# Fitting a nanobody to a cupin domain

A surface that mixes hydrophobic and polar groups poses a double problem. A binder must cover the hydrophobic side chains while supplying partners for any polar groups it cuts off from water. Our target, a cupin domain-containing protein from Bacteroidaceae, presents such a surface: an isoleucine-rich loop beside strands that carry both charged and nonpolar residues.

Target sequence: MEQKDHAYHKKNIKKLPIIITTHGIGEKRVLLNSQETSTPLTQIAVTRLKAGEAAEEHLHPTMEEFFLFQKGDASMTVGKEQITCSSGDFISIPANTLHSLKAITDIEIITIGCAIH

Starting nanobody (VHH): EVQLVESGGGVVQPGGSLRLSCAASGFTFDNYIPYWYRQAAGIERELIAAITSRDKKYYVDSVKGRFTISRDNSENTMYLQMNSLRAEDTGLYYCARRELTDGDDDDHYYPNLSWGQGTLVTVSS

Backbone model:
């Protein structure tokens, strides 16, 4: 009996290729993409920004987004509120919610996307 | 199916230059992010350069100022100009691309990268 039945996924973030975000700021290593799951999850990734880098204000009409800060300090704007985020903080962003992110120091985040349909 | 073919590798002296090309065929290629990676023996593939959707250029620190990524969408080709080459630049160079399927949501819908077979660059005296 072969042990190569892939009923599960195992990946090591150190062996994953770095992918640049669509807007050119930050680096991602994708642990789970939408093609690897039958759930509404769209992505699980490790995302890094260098101090001073920022993700522009945007929203996701059909997706919730989750941020678990692993290292560093950042400022998020969610709607009209500005909040400080640091290691251990968890932020959930509902669909259709404007948000932005600015790295105060180098930061590392586990980012998770989940479609609402 | 997208097919990527790298060319332009070869043997060059330290301080020399090479221009790598990556020709793509298959799908329409108007909306993608081109990447260059390299792999030295015994090391994982290293991202060295990319062009974002807004034509911003990314370079890893070890090549900044020496390498230039560019693309020509009318030719479905992307390039890596490598100047001031050093022995540590020796390796197999891969082009890759990420298709952009959705506008602001495409950072959350990642298909696997399309990869070329690689072109060898050897920097030695």

All structures and outcomes here are computed predictions, untested by experiment. Numbering is sequential along each chain and follows no antibody scheme. Each variant makes one replacement in the best design so far and is compared with it.

## Variant 1: Asp104 to Gln

The binder's Asp104 lies in CDR3, the third binding loop, and makes no lasting contact with the target. With Gln here, the nanobody is predicted to end up binding worse. The variant cannot be placed reliably on the target, and the contacts do not explain the loss. Asp104 stays.

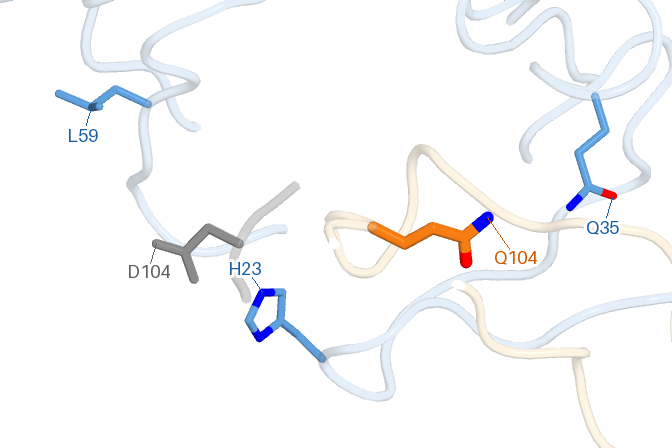
Asp104 (gray) to Gln (orange), overlaid on the earlier design's pose, with target His23, Gln35 and Leu59 in blue. Only one of the repeated predictions is pictured each time, with dashes for its possible hydrogen bonds; the text counts only contacts that most of the models share.

## Variant 2: Asp105 to His

Next along CDR3, Asp105 hydrogen-bonds to target His60. The predicted effect of replacing it with His is weaker binding. No dependable complex emerges, but a compact carboxylate may partner the target's imidazole better than a second imidazole does. Asp105 is retained.

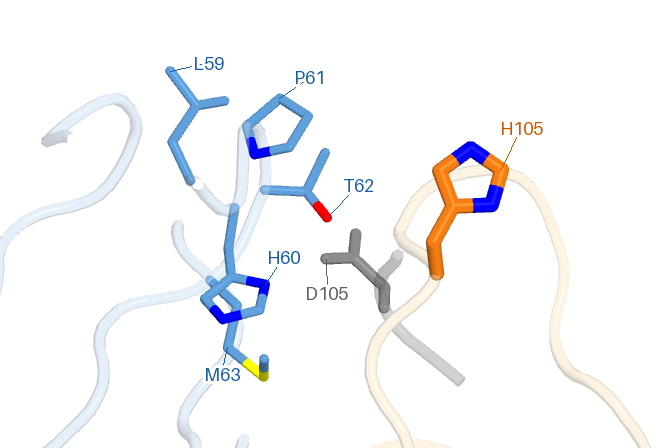
Asp105 to His, with the target segment from Leu59 to Met63.

## Variant 3: Tyr58 to Ala

In CDR2, Tyr58 rests against target Ile20 and hydrogen-bonds to target Glu27. If you cut it back to Ala, predicted binding goes down. The new arrangement is uncertain, though a methyl group presumably covers little of Ile20 and offers Glu27 no partner. Tyr58 stays.

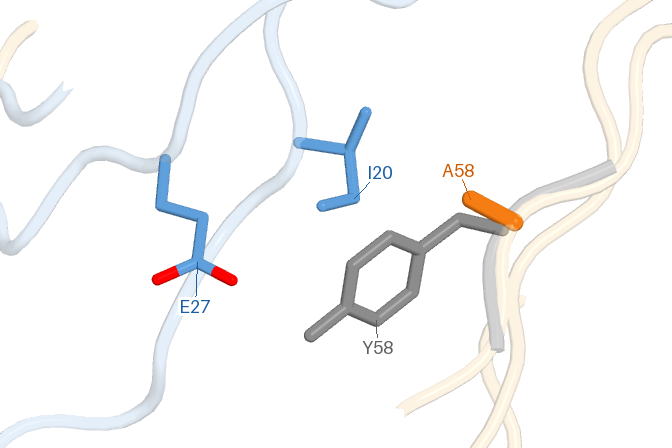
Tyr58 to Ala, overlaid on the earlier design's pose, with target Ile20 and Glu27.

## Variant 4: Tyr110 to Leu

Tyr110 of CDR3 lies against target Ile19, Val30 and Asn33. As for replacing it with Leu, the binder is expected to bind worse. Its position on the target is unresolved. Since Leu is nonpolar, hydrophobic character alone seems insufficient, and shape may matter. The replacement is set aside.

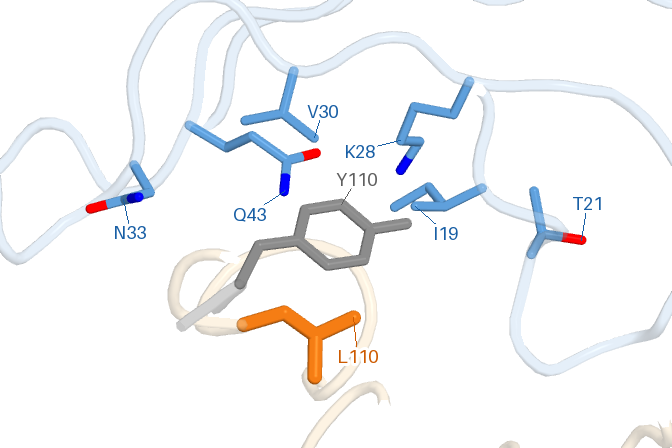
Tyr110 to Leu, with target residues including Ile19, Val30 and Asn33.

## Variant 5: Asn31 to Arg

Asn31, in CDR1, has no persistent partner on the target. The likely effect of Arg here is that modelled binding gets neither stronger nor weaker. Arg31 finds no regular partner either, which probably explains why its added length and charge are tolerated. The design keeps Asn31.

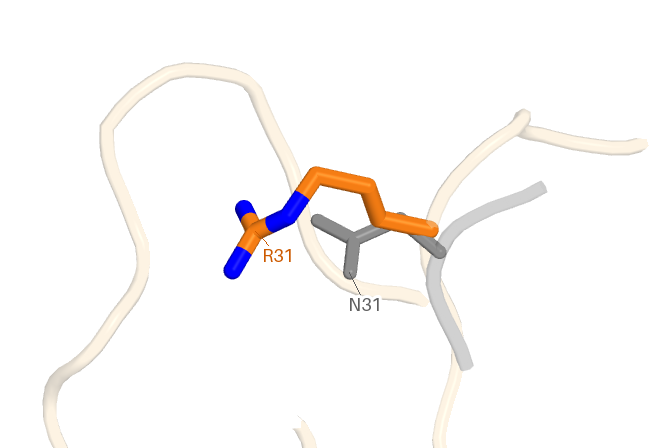
Asn31 to Arg, with no target residue near enough to be drawn.

## Variant 6: Leu113 to Trp

Leu113 of CDR3 does not consistently touch the target in the starting design. If you enlarge it to Trp, computed binding goes down. The variant has no well-defined placement, so contacts leave the cause open. Leu113 remains.

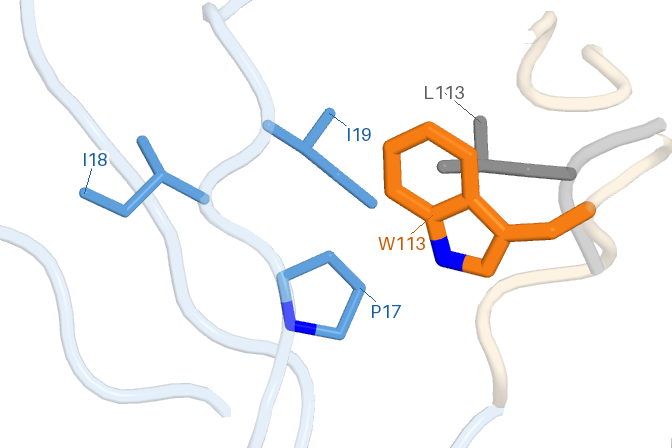
Leu113 to Trp, overlaid on the earlier design's pose, with target Pro17, Ile18 and Ile19.

## Variant 7: Asp107 to Asn

Asp107 of CDR3 nestles against target Thr21 and Thr22, hydrogen-bonding to the side chain and backbone of the latter. Its own backbone bonds to target Lys28 and Gln43. With Asn instead, the binder ends up with poorer predicted binding, and no trustworthy geometry. Asn preserves size but removes the charge and turns an acceptor into a donor, so this network probably depends on the carboxylate. Asp107 is kept.

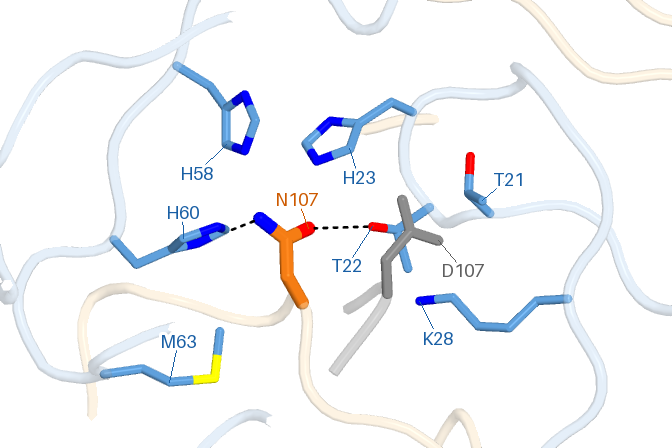
Asp107 to Asn, with target residues including Thr21, Thr22 and Lys28.

## Variant 8: Tyr110 to Arg

Here Arg replaces the CDR3 ring that covers target Ile19, Val30 and Asn33. The expected effect is that binding gets weaker. The new contacts cannot be assigned, but a charged guanidinium is plausibly a poor match for Ile19 and Val30. The starting design remains the best so far.

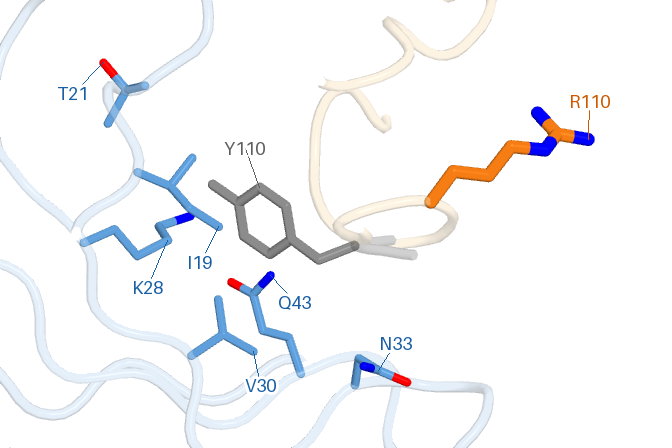
Tyr110 to Arg, with target residues including Ile19, Lys28, Val30 and Asn33.

## Variant 9: His108 to Trp

His108 of CDR3 touches target Met63 and Glu65 and hydrogen-bonds to target His60, Glu65 and, through its own backbone, Thr42. If you put Trp here, predicted binding goes up.

Trp108 gives up those hydrogen bonds but stays against Met63 and Glu65, and also reaches target Gln43, Ile112 and Gly113. Elsewhere, binder Leu113 now meets target Ile19. The broader indole probably buries enough strand surface to outweigh the lost bonds. This becomes the best design so far.

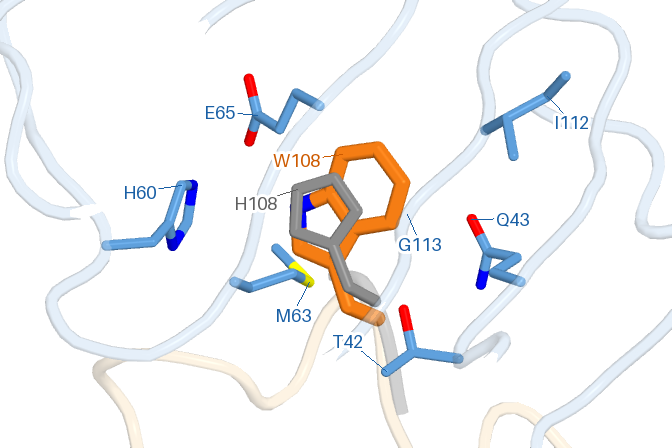
His108 to Trp, with target residues including Gln43, Met63, Glu65, Ile112 and Gly113.

## Variant 10: Asn112 to His

In the Trp108 design, Asn112 of CDR3 hydrogen-bonds to target Asn33 and Gln35. As for exchanging it for His, the binder is predicted to bind far worse. No convincing complex results. Perhaps the bulkier ring cannot place its donor and acceptor where the small amide does. Asn112 stays.

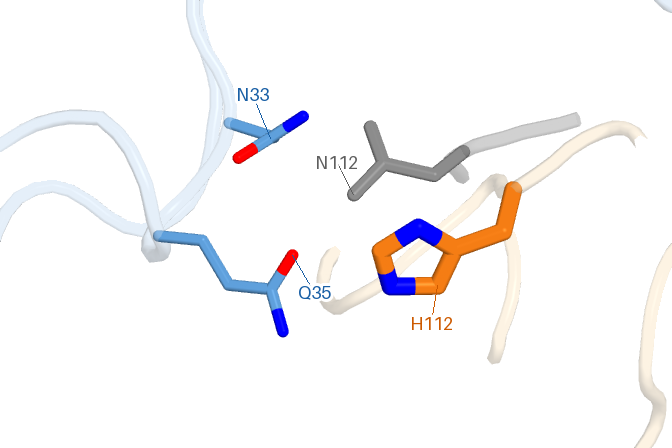
Asn112 to His, with target Asn33 and Gln35.

## Variant 11: Trp108 to Asn

The binder's Trp108 spans target Gln43, Met63, Glu65, Ile112 and Gly113. The computed effect of shrinking it to Asn is weaker binding.

Asn108 touches Met63 and, much as His did, hydrogen-bonds to target His60 and through its backbone to Thr42. Binder Asp61 gains a salt bridge to target Lys50, while binder Asn112 loses its bond to target Gln35 and binder Leu113 leaves target Pro17. Together, His, Trp and Asn suggest that broad coverage matters more at position 108 than these hydrogen bonds. Trp108 is retained.

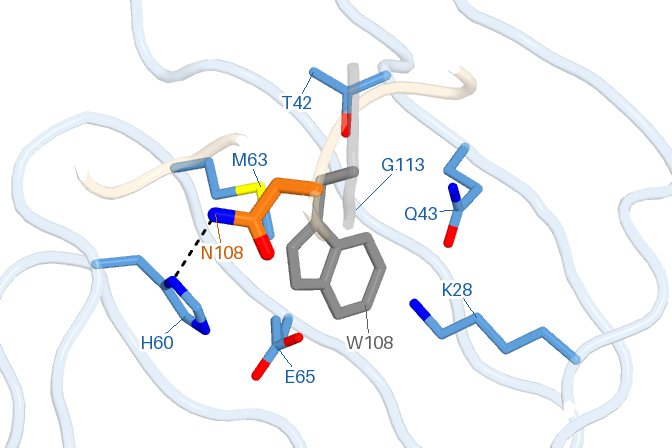
Trp108 to Asn, with target residues including Thr42, His60, Met63 and Glu65.

## Variant 12: Ser53 to Pro

Ser53 of CDR2 hydrogen-bonds to the backbone of target Thr22 in the starting design, but only grazes that residue in the best design so far. If you replace it with Pro, modelled binding goes up.

Pro53 sits against Thr22. Binder Ile33 gains contact with target Ile20, binder Asp105 settles against target His60, and binder Trp108 hydrogen-bonds to target Glu65, although binder Leu113 loses target Pro17. Proline's compact ring may both fit the threonine and stiffen CDR2. Pro53 is carried forward with Trp108.

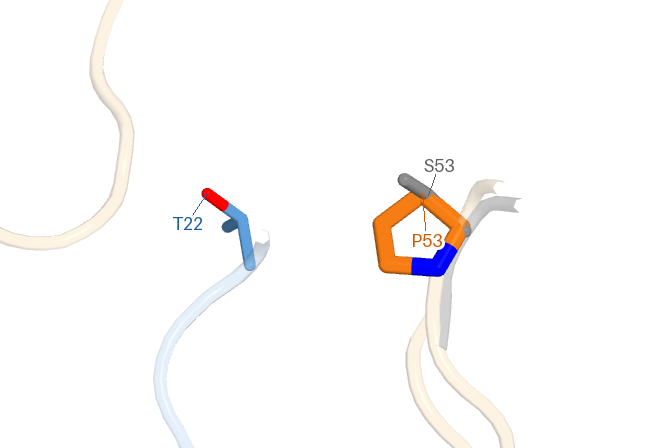
Ser53 to Pro, with target Thr22.

## Variant 13: Pro53 to Leu

Leu now takes the place of the CDR2 proline resting on target Thr22. The binder ends up with much worse predicted binding, and its orientation is unclear. Both residues are nonpolar, so proline's advantage probably lies in its compactness or backbone restraint. Pro53 stays.

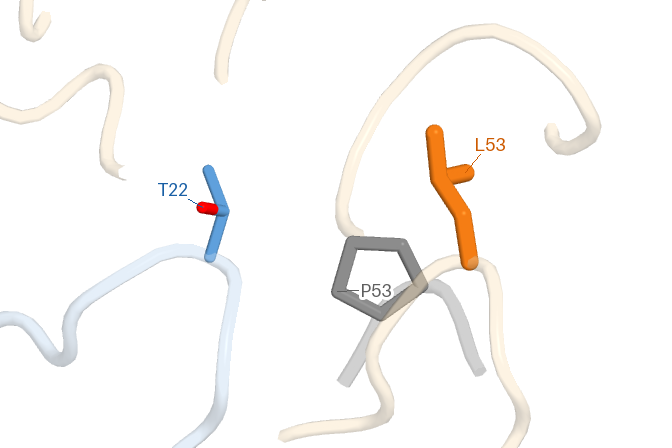
Pro53 to Leu, with target Thr22.

## Variant 14: Tyr110 to Arg, alongside Pro53 and Trp108

In the best design so far, binder Tyr110 contacts target Ile19 and Val30. The predicted effect of Arg in this setting is that binding gets much weaker. Again no reliable structure emerges. A loss in both backgrounds supports the inference that this nonpolar patch disfavors a long, charged side chain. Arg is not adopted.

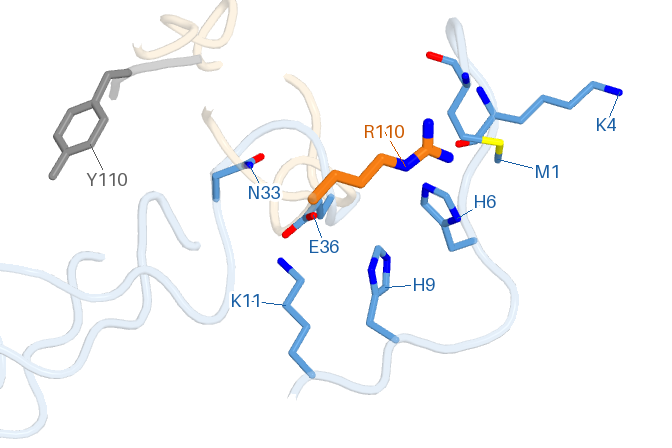
Tyr110 to Arg, overlaid on the earlier design's pose, with target residues including Lys11, Asn33 and Glu36.

## Variant 15: Tyr110 to Ile

The same binder tyrosine, lying over target Ile19 and Val30, now becomes Ile. If you make this replacement, expected binding goes up.

Ile110 preserves those contacts, and neighboring Tyr109 gains one with target Ser34. A compact, β-branched side chain may fit the patch while letting the loop settle. Its isomer Leu fares worse than Tyr, but in a design lacking Pro53 and Trp108, so shape and background cannot be separated. Ile110 joins the best design so far.

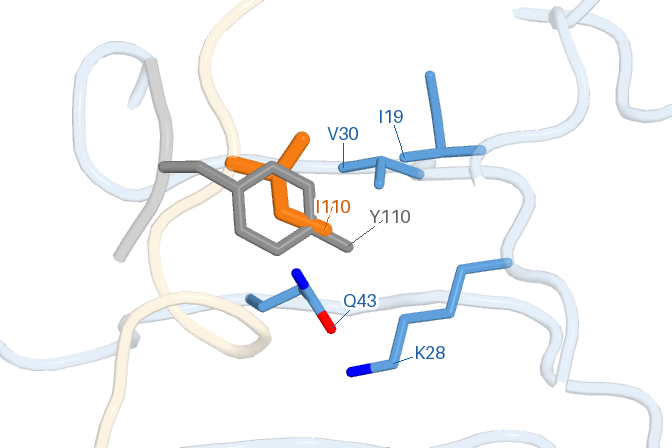
Tyr110 to Ile, with target Ile19, Lys28, Val30 and Gln43.

## Variant 16: Tyr58 to Arg

Tyr58 of CDR2 still covers target Ile20 and hydrogen-bonds to target Glu27. As for Arg here, the binder is predicted to bind far worse, with no clear docking arrangement. Arg could in principle pair with Glu27, so this result and that for Ala suggest that the ring against Ile20 matters. Tyr58 is kept.

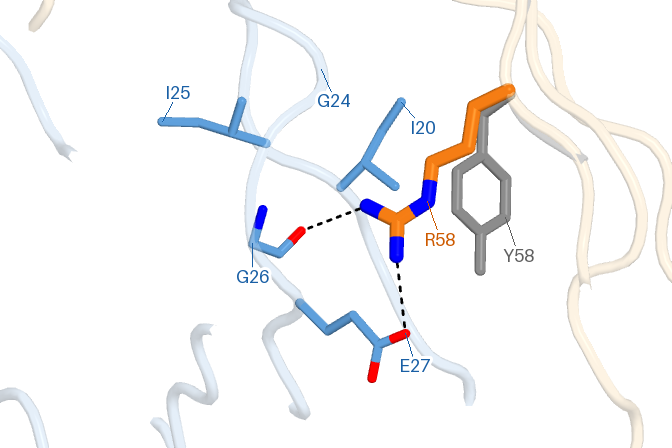
Tyr58 to Arg, with target residues including Ile20, Gly24 and Glu27.

## The resulting design

The best design overall combines Ser53 to Pro, His108 to Trp and Tyr110 to Ile. It is predicted to bind far better than the start, although confidence in its modelled interface is only moderate.

Final sequence: EVQLVESGGGVVQPGGSLRLSCAASGFTFDNYIPYWYRQAAGIERELIAAITPRDKKYYVDSVKGRFTISRDNSENTMYLQMNSLRAEDTGLYYCARRELTDGDDDDWYIPNLSWGQGTLVTVSS

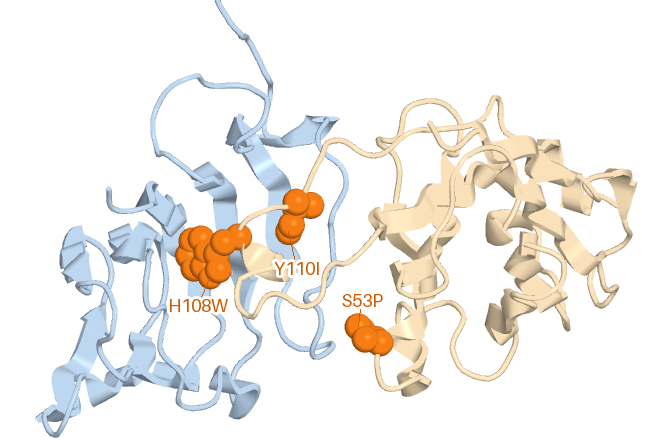
The final complex, with the target pale blue, the binder pale orange and the side chains that differ from the start as orange spheres.

## What this target wants from a binder

The predictions favor a binder that follows the target loop from Pro17 to Thr22, covering its side chains and hydrogen-bonding to its backbone. Binder Ile33, Tyr35 and Arg98 contribute, as do framework Tyr37, Leu47 and Trp115, though no variant probes them. In CDR2, the preferred residues are a compact, rigid Pro53 against target Thr22, and Tyr58, whose ring and hydroxyl suit target Ile20 and Glu27.

In CDR3, the predictions favor a broad aromatic at position 108, over the strands around target Met63, and Ile at 110, against target Ile19 and Val30. Small polar residues complete the interface: Asp105 for target His60, Asp107 for target Thr22, and Asn112 for target Asn33.

They disfavor removing the carboxylates at binder positions 104, 105 and 107, even though Asp104 has no lasting target contact. They also argue against Leu at 53, Ala or Arg at 58, Asn at 108, His at 112 and Trp at 113. At 110, they disfavor Arg in both backgrounds and Leu in the one examined.